# Mutational analysis of a minibinder against a bacterial Hsp90 activator homologue

The starting design was a 66-residue minibinder directed at the Activator of Hsp90 ATPase homologue 1/2-like C-terminal domain-containing protein from Pseudomonadota. All structures and binding effects described here were computed, and none was measured.

Target sequence: MSATVPSLTLVRRLRAPPARVFEAWSSAEGLAGWFGPHHTRVEAAEVDARAGGRFRVVLREDNGARHEVGGRYTEVTPGEGLAFTWAWHSAPERESRVTIRLRAVAEGTELTLTHDRFADADTAGRHRRGWTESLERLAALVEGHGA

Starting binder sequence: REAMIKVKLERIDGLYVFFLNTGKIVEVDLPKEEIEGKSRDEIKALLAERLADLFNVREDEIEFLD

Backbone model:
């Protein structure tokens, strides 16, 4: 019996329709517009958003450090959600899972991001901060503030 | 009646962060218009409603520990 392993659930209300939010997650061009924490930019993105398809993103920090993350889509439902595996290239054996659900609400979209199967609590905590910052950029993109 | 989910609530960088006894960490935003003019107890009630909806449980199954 293992100890409780942390998982993350981040909820955001976005002033954009679900289809627009889904598009931002489901293409290389979409991800390039928002993906990554503060002080990073997308240097490369490859996206095949279908069940069994792969994705790969290279993030470049302002200080020059390079990070590469990739995975495989396990679910892709246009306008409703995505699920994919998640592993950093530097530690491919530490695979986790991300699930995105989109729900239409009066003011636009309620996005629920779940990230689970972390190896430990410290890893979960670092990913929460990264997602917090990344989702600020997503909101700016889909609401038209960063376009 | 049983409290199945125990929650430590913190406000970090303008976001509400919940640390659940199940090991889950939940982070939500609340738009200014939803919290403007509300007491701390009213905001906690709103947050309990959001958590109950997220986990498909009743609000009385959630206990804040702070």

The binder's third strand lay alongside a target strand, with binder I25 and E27 forming backbone hydrogen bonds to target S7, T9 and V11. Binder E27 also reached R128 and T132 on a target helix. The binder's first helix approached target V11, R103 and E110, and a binder loop met target R13. Every mutation below was made in the binder, starting from the best design so far, called the working design.

## 1. Position 34

Binder E34, in a loop, formed a salt bridge with target R13. Changing E to D at position 34 left predicted binding about level with the starting design. The shorter side chain kept the bridge, suggesting that either acid could reach the arginine. E34 was retained.

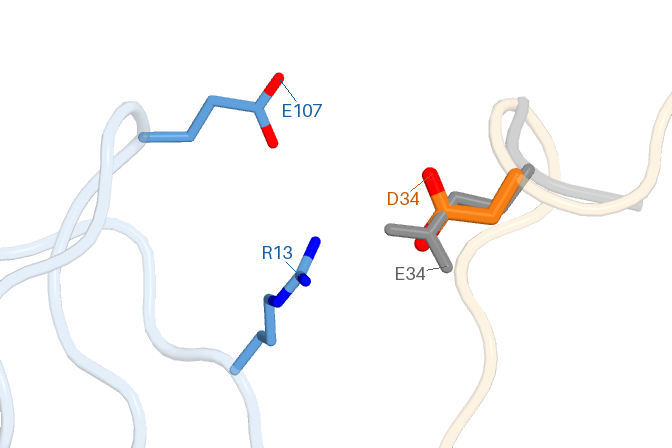
E to D at position 34 beside target R13 and E107, with the old side chain gray, the new one orange and target residues blue. The close-ups each come from a single predicted structure, whose polar contacts are dashed; the description keeps to bonds found in a majority of the models.

## 2. Position 50

Binder R50, in the first helix, paired with target E110 while lying near the like charge of target R13. Taken alone, R to S at position 50 was predicted to bind far less tightly than the working design. No reliable pose emerged. Serine was probably too short to reach E110 or cover the neighboring surface.

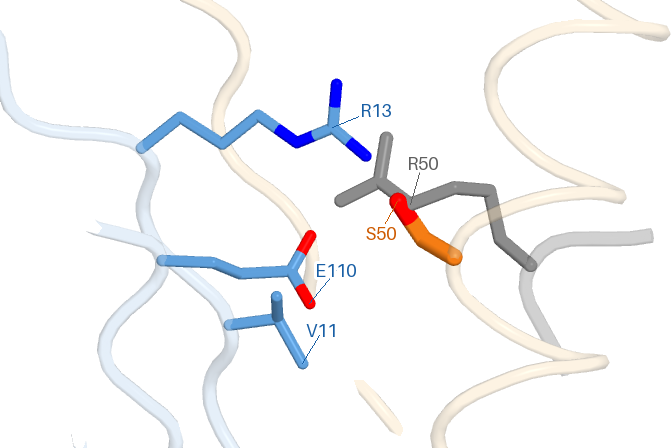
R to S at position 50, with target V11, R13 and E110.

## 3. Position 58

Binder R58 sat in a loop without lasting target contact. In silico, R to K at position 58 had little effect on affinity. Lysine also stayed clear of the target, as might be expected of a conservative exchange outside the interface. Binder L54 gained contact with target T9, but the mutation was not kept.

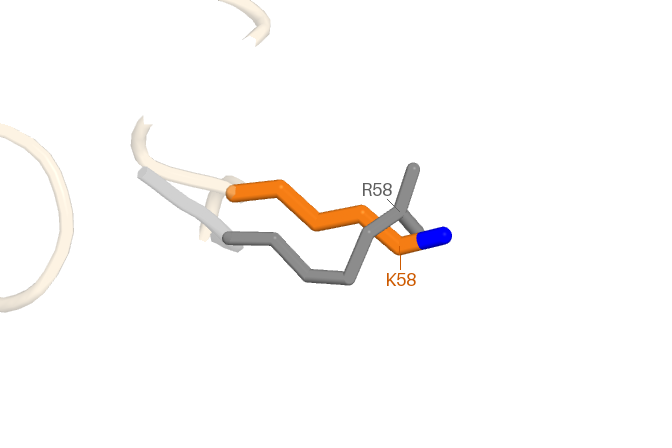
R to K at position 58, with no target residue near enough to draw.

## 4. Position 23

Binder G23, in the third strand, grazed target P6 and S7. With G to M at position 23, predicted binding fell, and the complex could not be modelled with confidence. A bulky side chain may have crowded the target's N-terminal segment or strained a backbone shape that suited glycine.

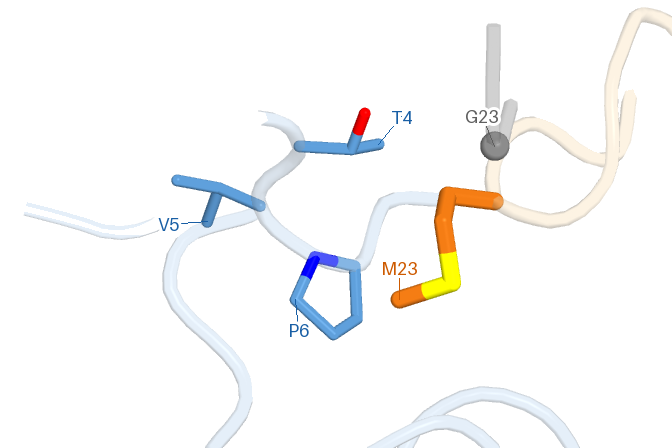
G to M at position 23, with target T4, V5 and P6.

## 5. Position 54

Binder L54, in the first helix, rested against target V11. The variant with L to Q at position 54 was expected to bind much more weakly than the working design. Its placement was uncertain. A polar amide was probably a poor substitute for a hydrocarbon side chain against valine.

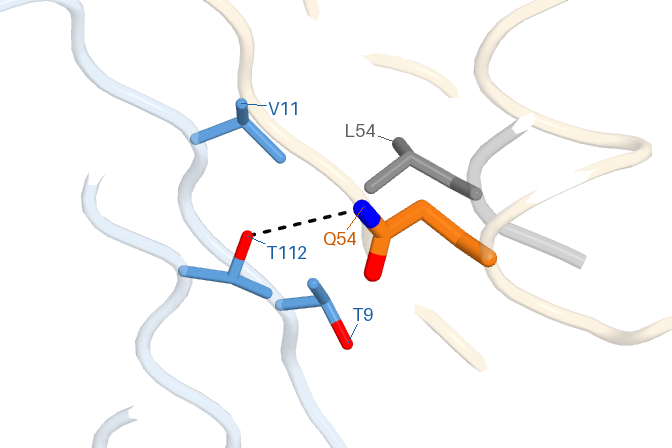
L to Q at position 54, with target T9, V11 and T112.

## 6. Positions 15, 22, 23 and 24

This design combined L to A at position 15, T to S at position 22, G to H at position 23 and K to H at position 24. Binder L15 had lightly contacted target R12 and T132, G23 had skimmed P6 and S7, and K24 had brushed S7. Binder T22 had no stable contact.

Together, the mutations lowered computed affinity and left the pose unresolved. Losing G23 may have contributed, as in design 4, but the individual effects could not be separated.

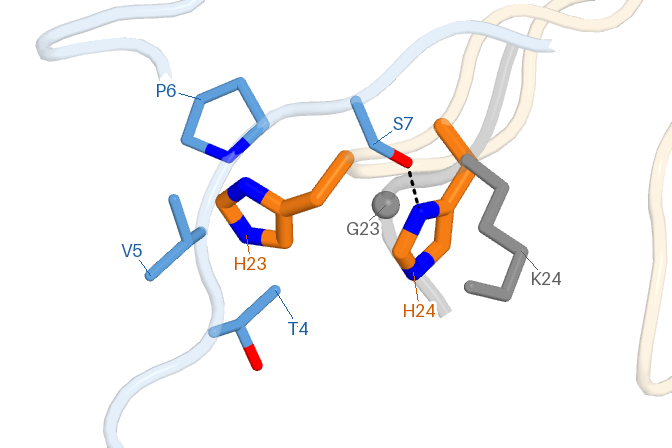
G to H at position 23 and K to H at position 24, with target T4, V5, P6 and S7.

## 7. Position 27

Besides its backbone pairing with target T9 and V11, binder E27 formed salt bridges with R12 and R128, lay against L10 and T132, and hydrogen-bonded to T132. Changing E to R at position 27 sent predicted binding sharply down. No dependable pose was found. The likely cause was the loss of an acid between target arginines, compounded by charge repulsion.

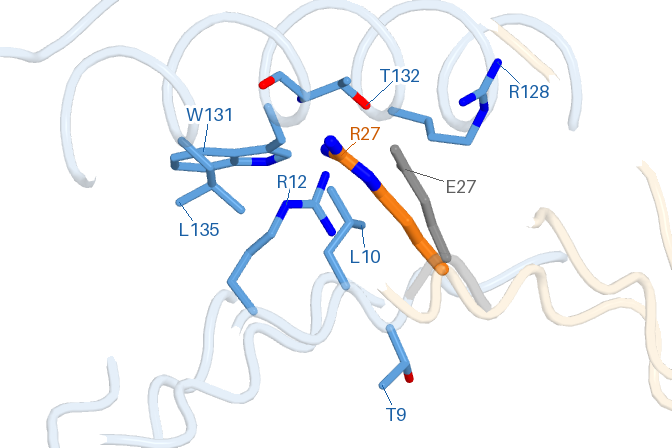
E to R at position 27, overlaid on the earlier pose, with target L10, R12, R128 and T132.

## 8. Position 26

Binder V26, in the paired strand, lay against target T9. On its own, V to K at position 26 was predicted to bind far less tightly than the working design, and the model did not settle on a pose. Valine favors strand conformations and packs compactly, properties that a flexible, charged lysine presumably could not replace.

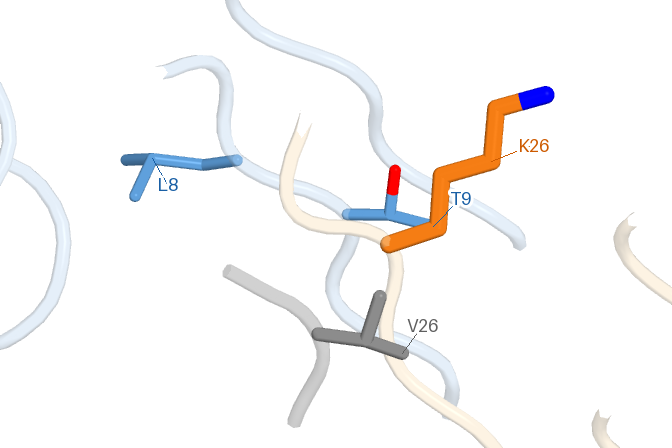
V to K at position 26, overlaid on the earlier pose, with target L8 and T9.

## 9. Position 27

Binder E27 still bridged target R12 and R128. In silico, E to M at position 27 greatly lowered affinity, with no trustworthy placement. Methionine is uncharged and similar in length to glutamate, so the result suggested that losing the carboxylate was costly even without added repulsion.

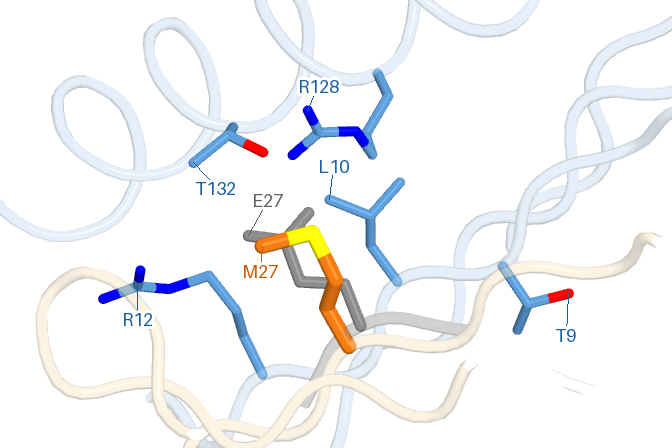
E to M at position 27, with target L10, R12, R128 and T132.

## 10. Position 53

Binder D53, in the first helix, formed a salt bridge with target R103 and sat near the like charge of E110. Predicted binding was roughly flat after D to E at position 53. Glutamate preserved the bridge and no longer lay close to E110, apparently a minor difference. D53 stayed in the working design.

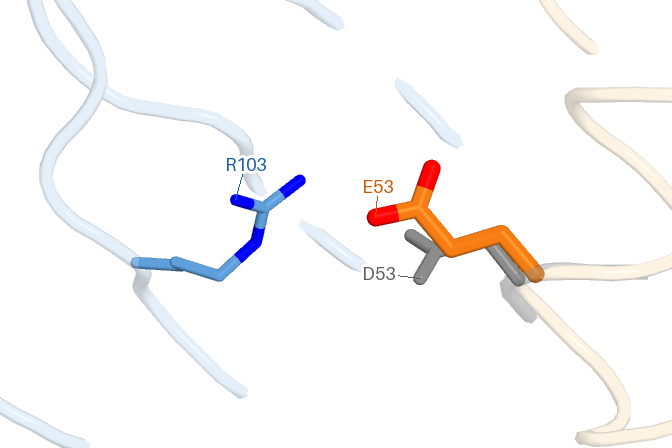
D to E at position 53, with target R103.

## 11. Position 54

Binder L54 provided a nonpolar contact with target V11. The variant with L to P at position 54 was expected to bind far more weakly than the working design, and it yielded no credible pose. Proline lacks a backbone amide hydrogen and probably distorted the helix while also removing the leucine contact.

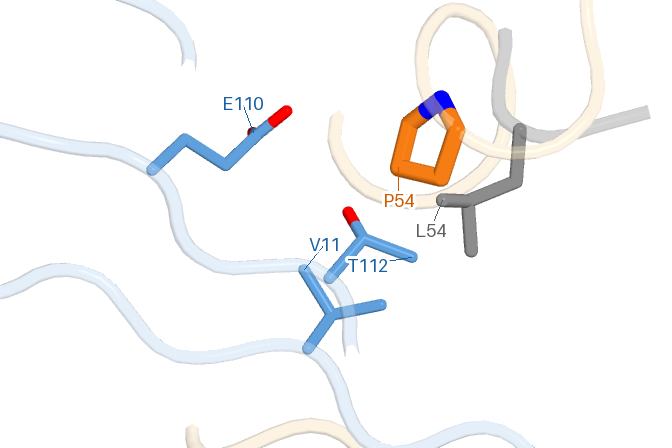
L to P at position 54, with target V11, E110 and T112.

## 12. Position 15

Binder L15, in the second strand, made only glancing contact with target R12 and T132. Computed affinity dropped steeply with L to P at position 15, and the binding mode was undefined. Because the original contact was slight, disruption of the binder's own sheet seemed the likelier explanation.

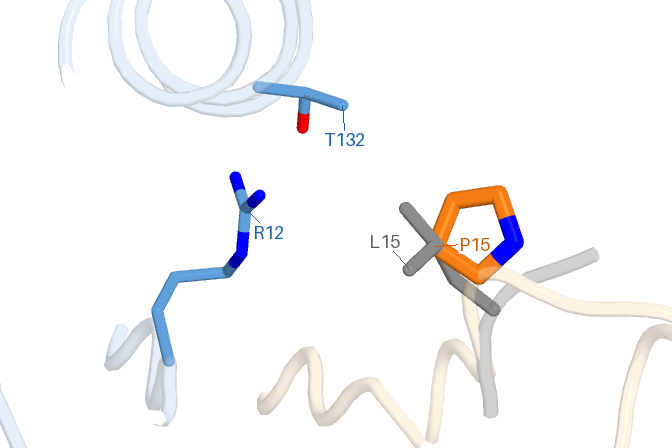
L to P at position 15, with target R12 and T132.

## 13. Position 24

Binder K24, in the third strand, only brushed target S7. Changing K to D at position 24 sent predicted binding sharply up. Aspartate hydrogen-bonded to both the backbone and side chain of S7, probably securing this end of the strand pairing. The salt bridge from binder D53 to target R103 was lost, suggesting that it was dispensable. This variant became the working design.

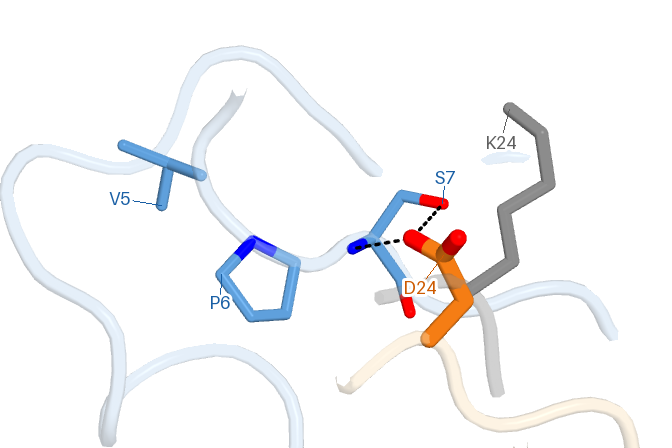
K to D at position 24, with target V5, P6 and S7.

## 14. Positions 12, 24, 26 and 27

The mutations were I to L at position 12, D to E at position 24, V to I at position 26 and E to L at position 27. Binder I12 had grazed target R128, D24 had bonded to S7, V26 had contacted T9, and E27 had bridged R12 and R128.

The combination was predicted to bind far less tightly than the working design and could not be placed reliably. Removing the E27 carboxylate may have been sufficient, given designs 7 and 9, so the other mutations could not be judged.

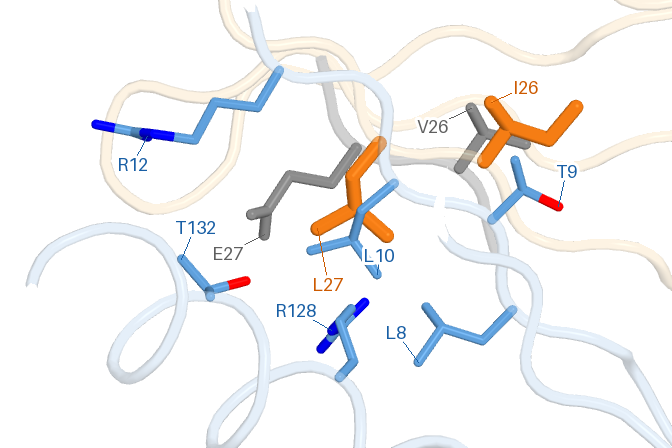
E to L at position 27 and V to I at position 26, with target T9, R12, R128 and T132.

## 15. Positions 15, 24, 27 and 33

This design carried L to F at position 15, D to E at position 24, E to K at position 27 and E to T at position 33. Binder L15 had by now settled against target R12, and D24 bonded to S7. Binder E27 paired with target R12 and R128, and E33 with R15.

In silico, affinity fell greatly and no clear pose remained. Charge reversal at position 27 was a plausible cause, although the other mutations may have contributed.

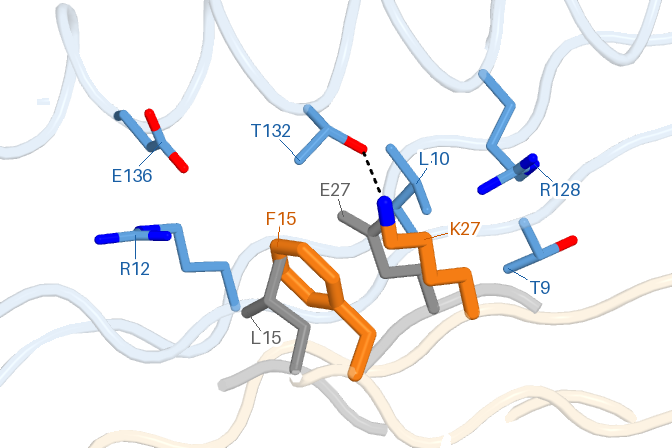
E to K at position 27 and L to F at position 15, with target R12, R128, T132 and E136.

## 16. Position 24

Binder D24 engaged the backbone and side chain of target S7. With D to H at position 24, predicted binding went down. Histidine lay against S7 and hydrogen-bonded to S7 and T9, but the bond to the S7 backbone disappeared, as did the bridge from binder R50 to target E110. The compact carboxylate appeared to fit this site better, and D24 was retained.

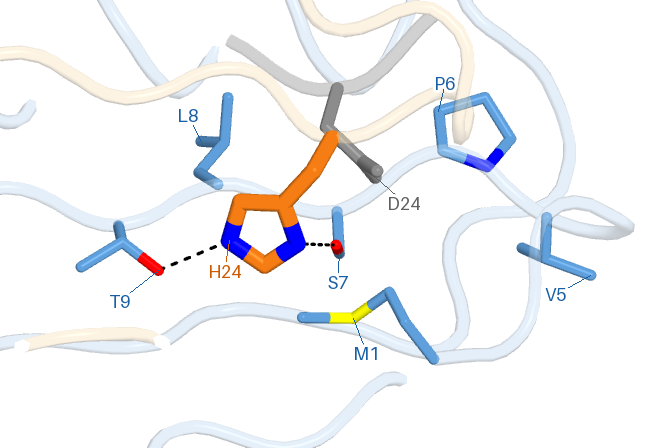
D to H at position 24, with target P6, S7, L8 and T9.

## 17. Position 18

Binder F18, in the second strand, had no persistent target contact. Taken alone, F to M at position 18 was predicted to bind more tightly than the working design. Methionine made no steady contact either, but binder P31 now met target R13, while binder L54 lost contact with V11. These changes did not clearly explain the gain, which may have reflected repacking within the binder. M18 was carried forward.

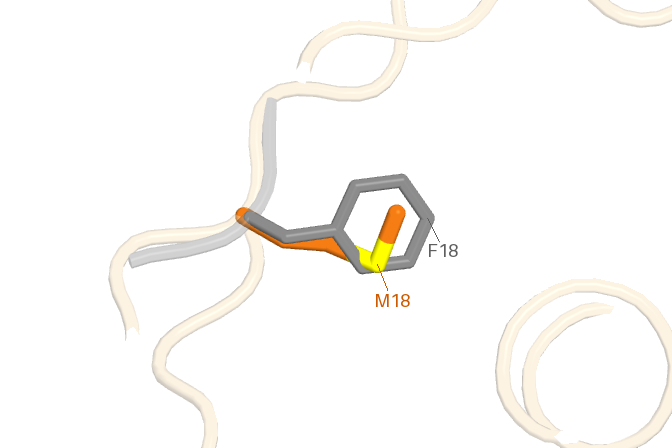
F to M at position 18, with no target residue close enough to show.

## 18. Positions 15, 18, 24 and 54

The mutations were L to I at position 15, M to V at position 18, D to K at position 24 and L to I at position 54. Binder L15 had contacted target R12, D24 had bonded to S7, and L54 had rested on T9. Binder M18 had no steady contact.

Computed affinity was much lower, and the pose was uncertain. Restoring K24 reversed the mutation from design 13 and probably contributed, but no single effect was isolated here.

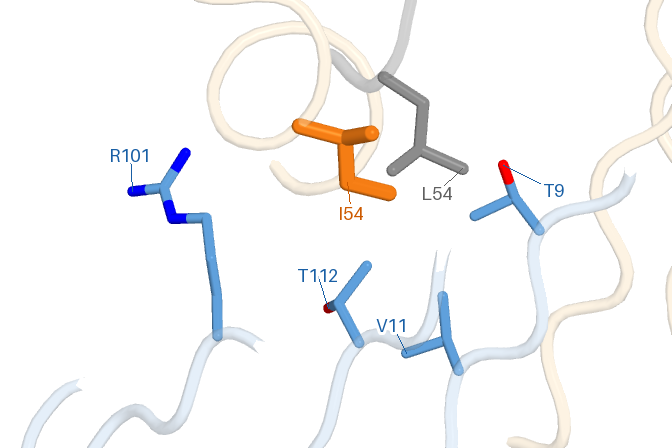
L to I at position 54, with target T9, V11, R101 and T112.

## 19. Positions 15, 28, 50 and 54

This design combined L to Y at position 15, V to I at position 28, R to Y at position 50 and L to I at position 54. Binder L15, V28 and L54 had contacted target R12, V11 and T9, respectively. Binder R50 had paired with target E110, close to R13.

Predicted binding went up, and all the mutations were kept. Binder Y15 lay against target R12, T132 and E136 and hydrogen-bonded to E136. Binder Y50 covered target V11 and E110 and hydrogen-bonded to R13 and E110. Binder I28 and I54 preserved the contacts with V11 and T9, while binder D29 lost a hydrogen bond to the R13 backbone.

The tyrosines plausibly helped by combining broad packing with hydrogen bonding, and Y50 removed a positive charge beside target R13. No mutation could be credited individually.

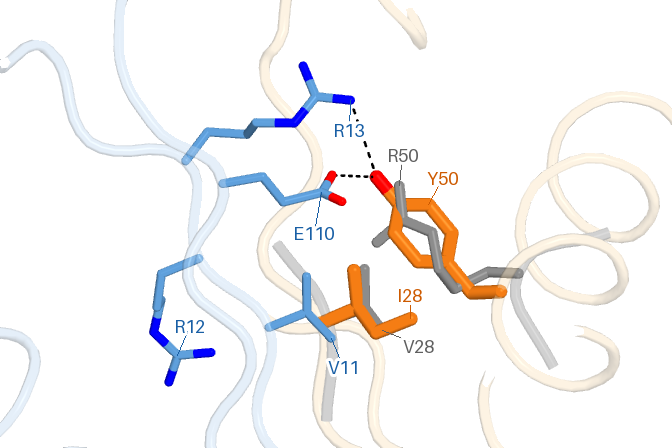
R to Y at position 50 and V to I at position 28, with target V11, R12, R13 and E110.

## Final design and interface preferences

Design 19 was the best overall, with a confidently modelled interface and far stronger predicted binding than the starting design. It differed from the start at Y15, M18, D24, I28, Y50 and I54.

Final binder sequence: REAMIKVKLERIDGYYVMFLNTGDIVEIDLPKEEIEGKSRDEIKALLAEYLADIFNVREDEIEFLD

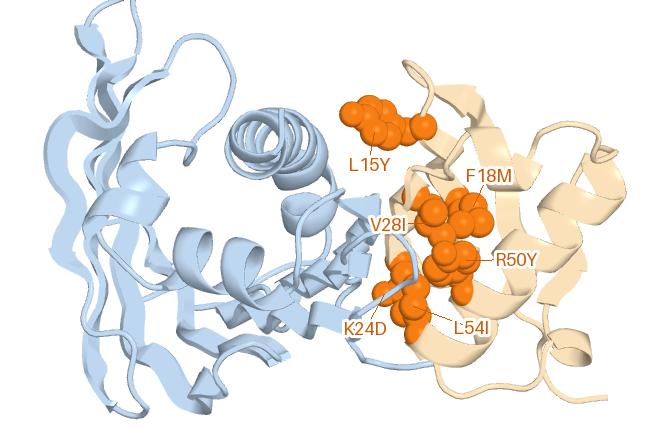
The final complex, with the target pale blue, the binder pale orange and side chains differing from the start shown as orange spheres.

The predictions favored a binder strand paired with target S7 through V11, held by the backbones of I25, E27 and D29. Its clearest side-chain preferences were glutamate at position 27, between target R12 and R128, and aspartate at position 24, against S7. Nonpolar binder residues at positions 26, 28 and 54 suited target T9 and V11, and either acid at position 34 served R13.

The favored combination also placed large side chains with hydrogen-bonding tips at the flanks: binder Y15 toward target E136, and Y50 between R13 and E110. Methionine was preferred to phenylalanine at position 18, apparently through an indirect effect.

The predictions argued against neutral or basic residues at binder position 27, lysine at 24 or 26, bulk at 23, serine at 50, glutamine at 54, and proline at 15 or 54.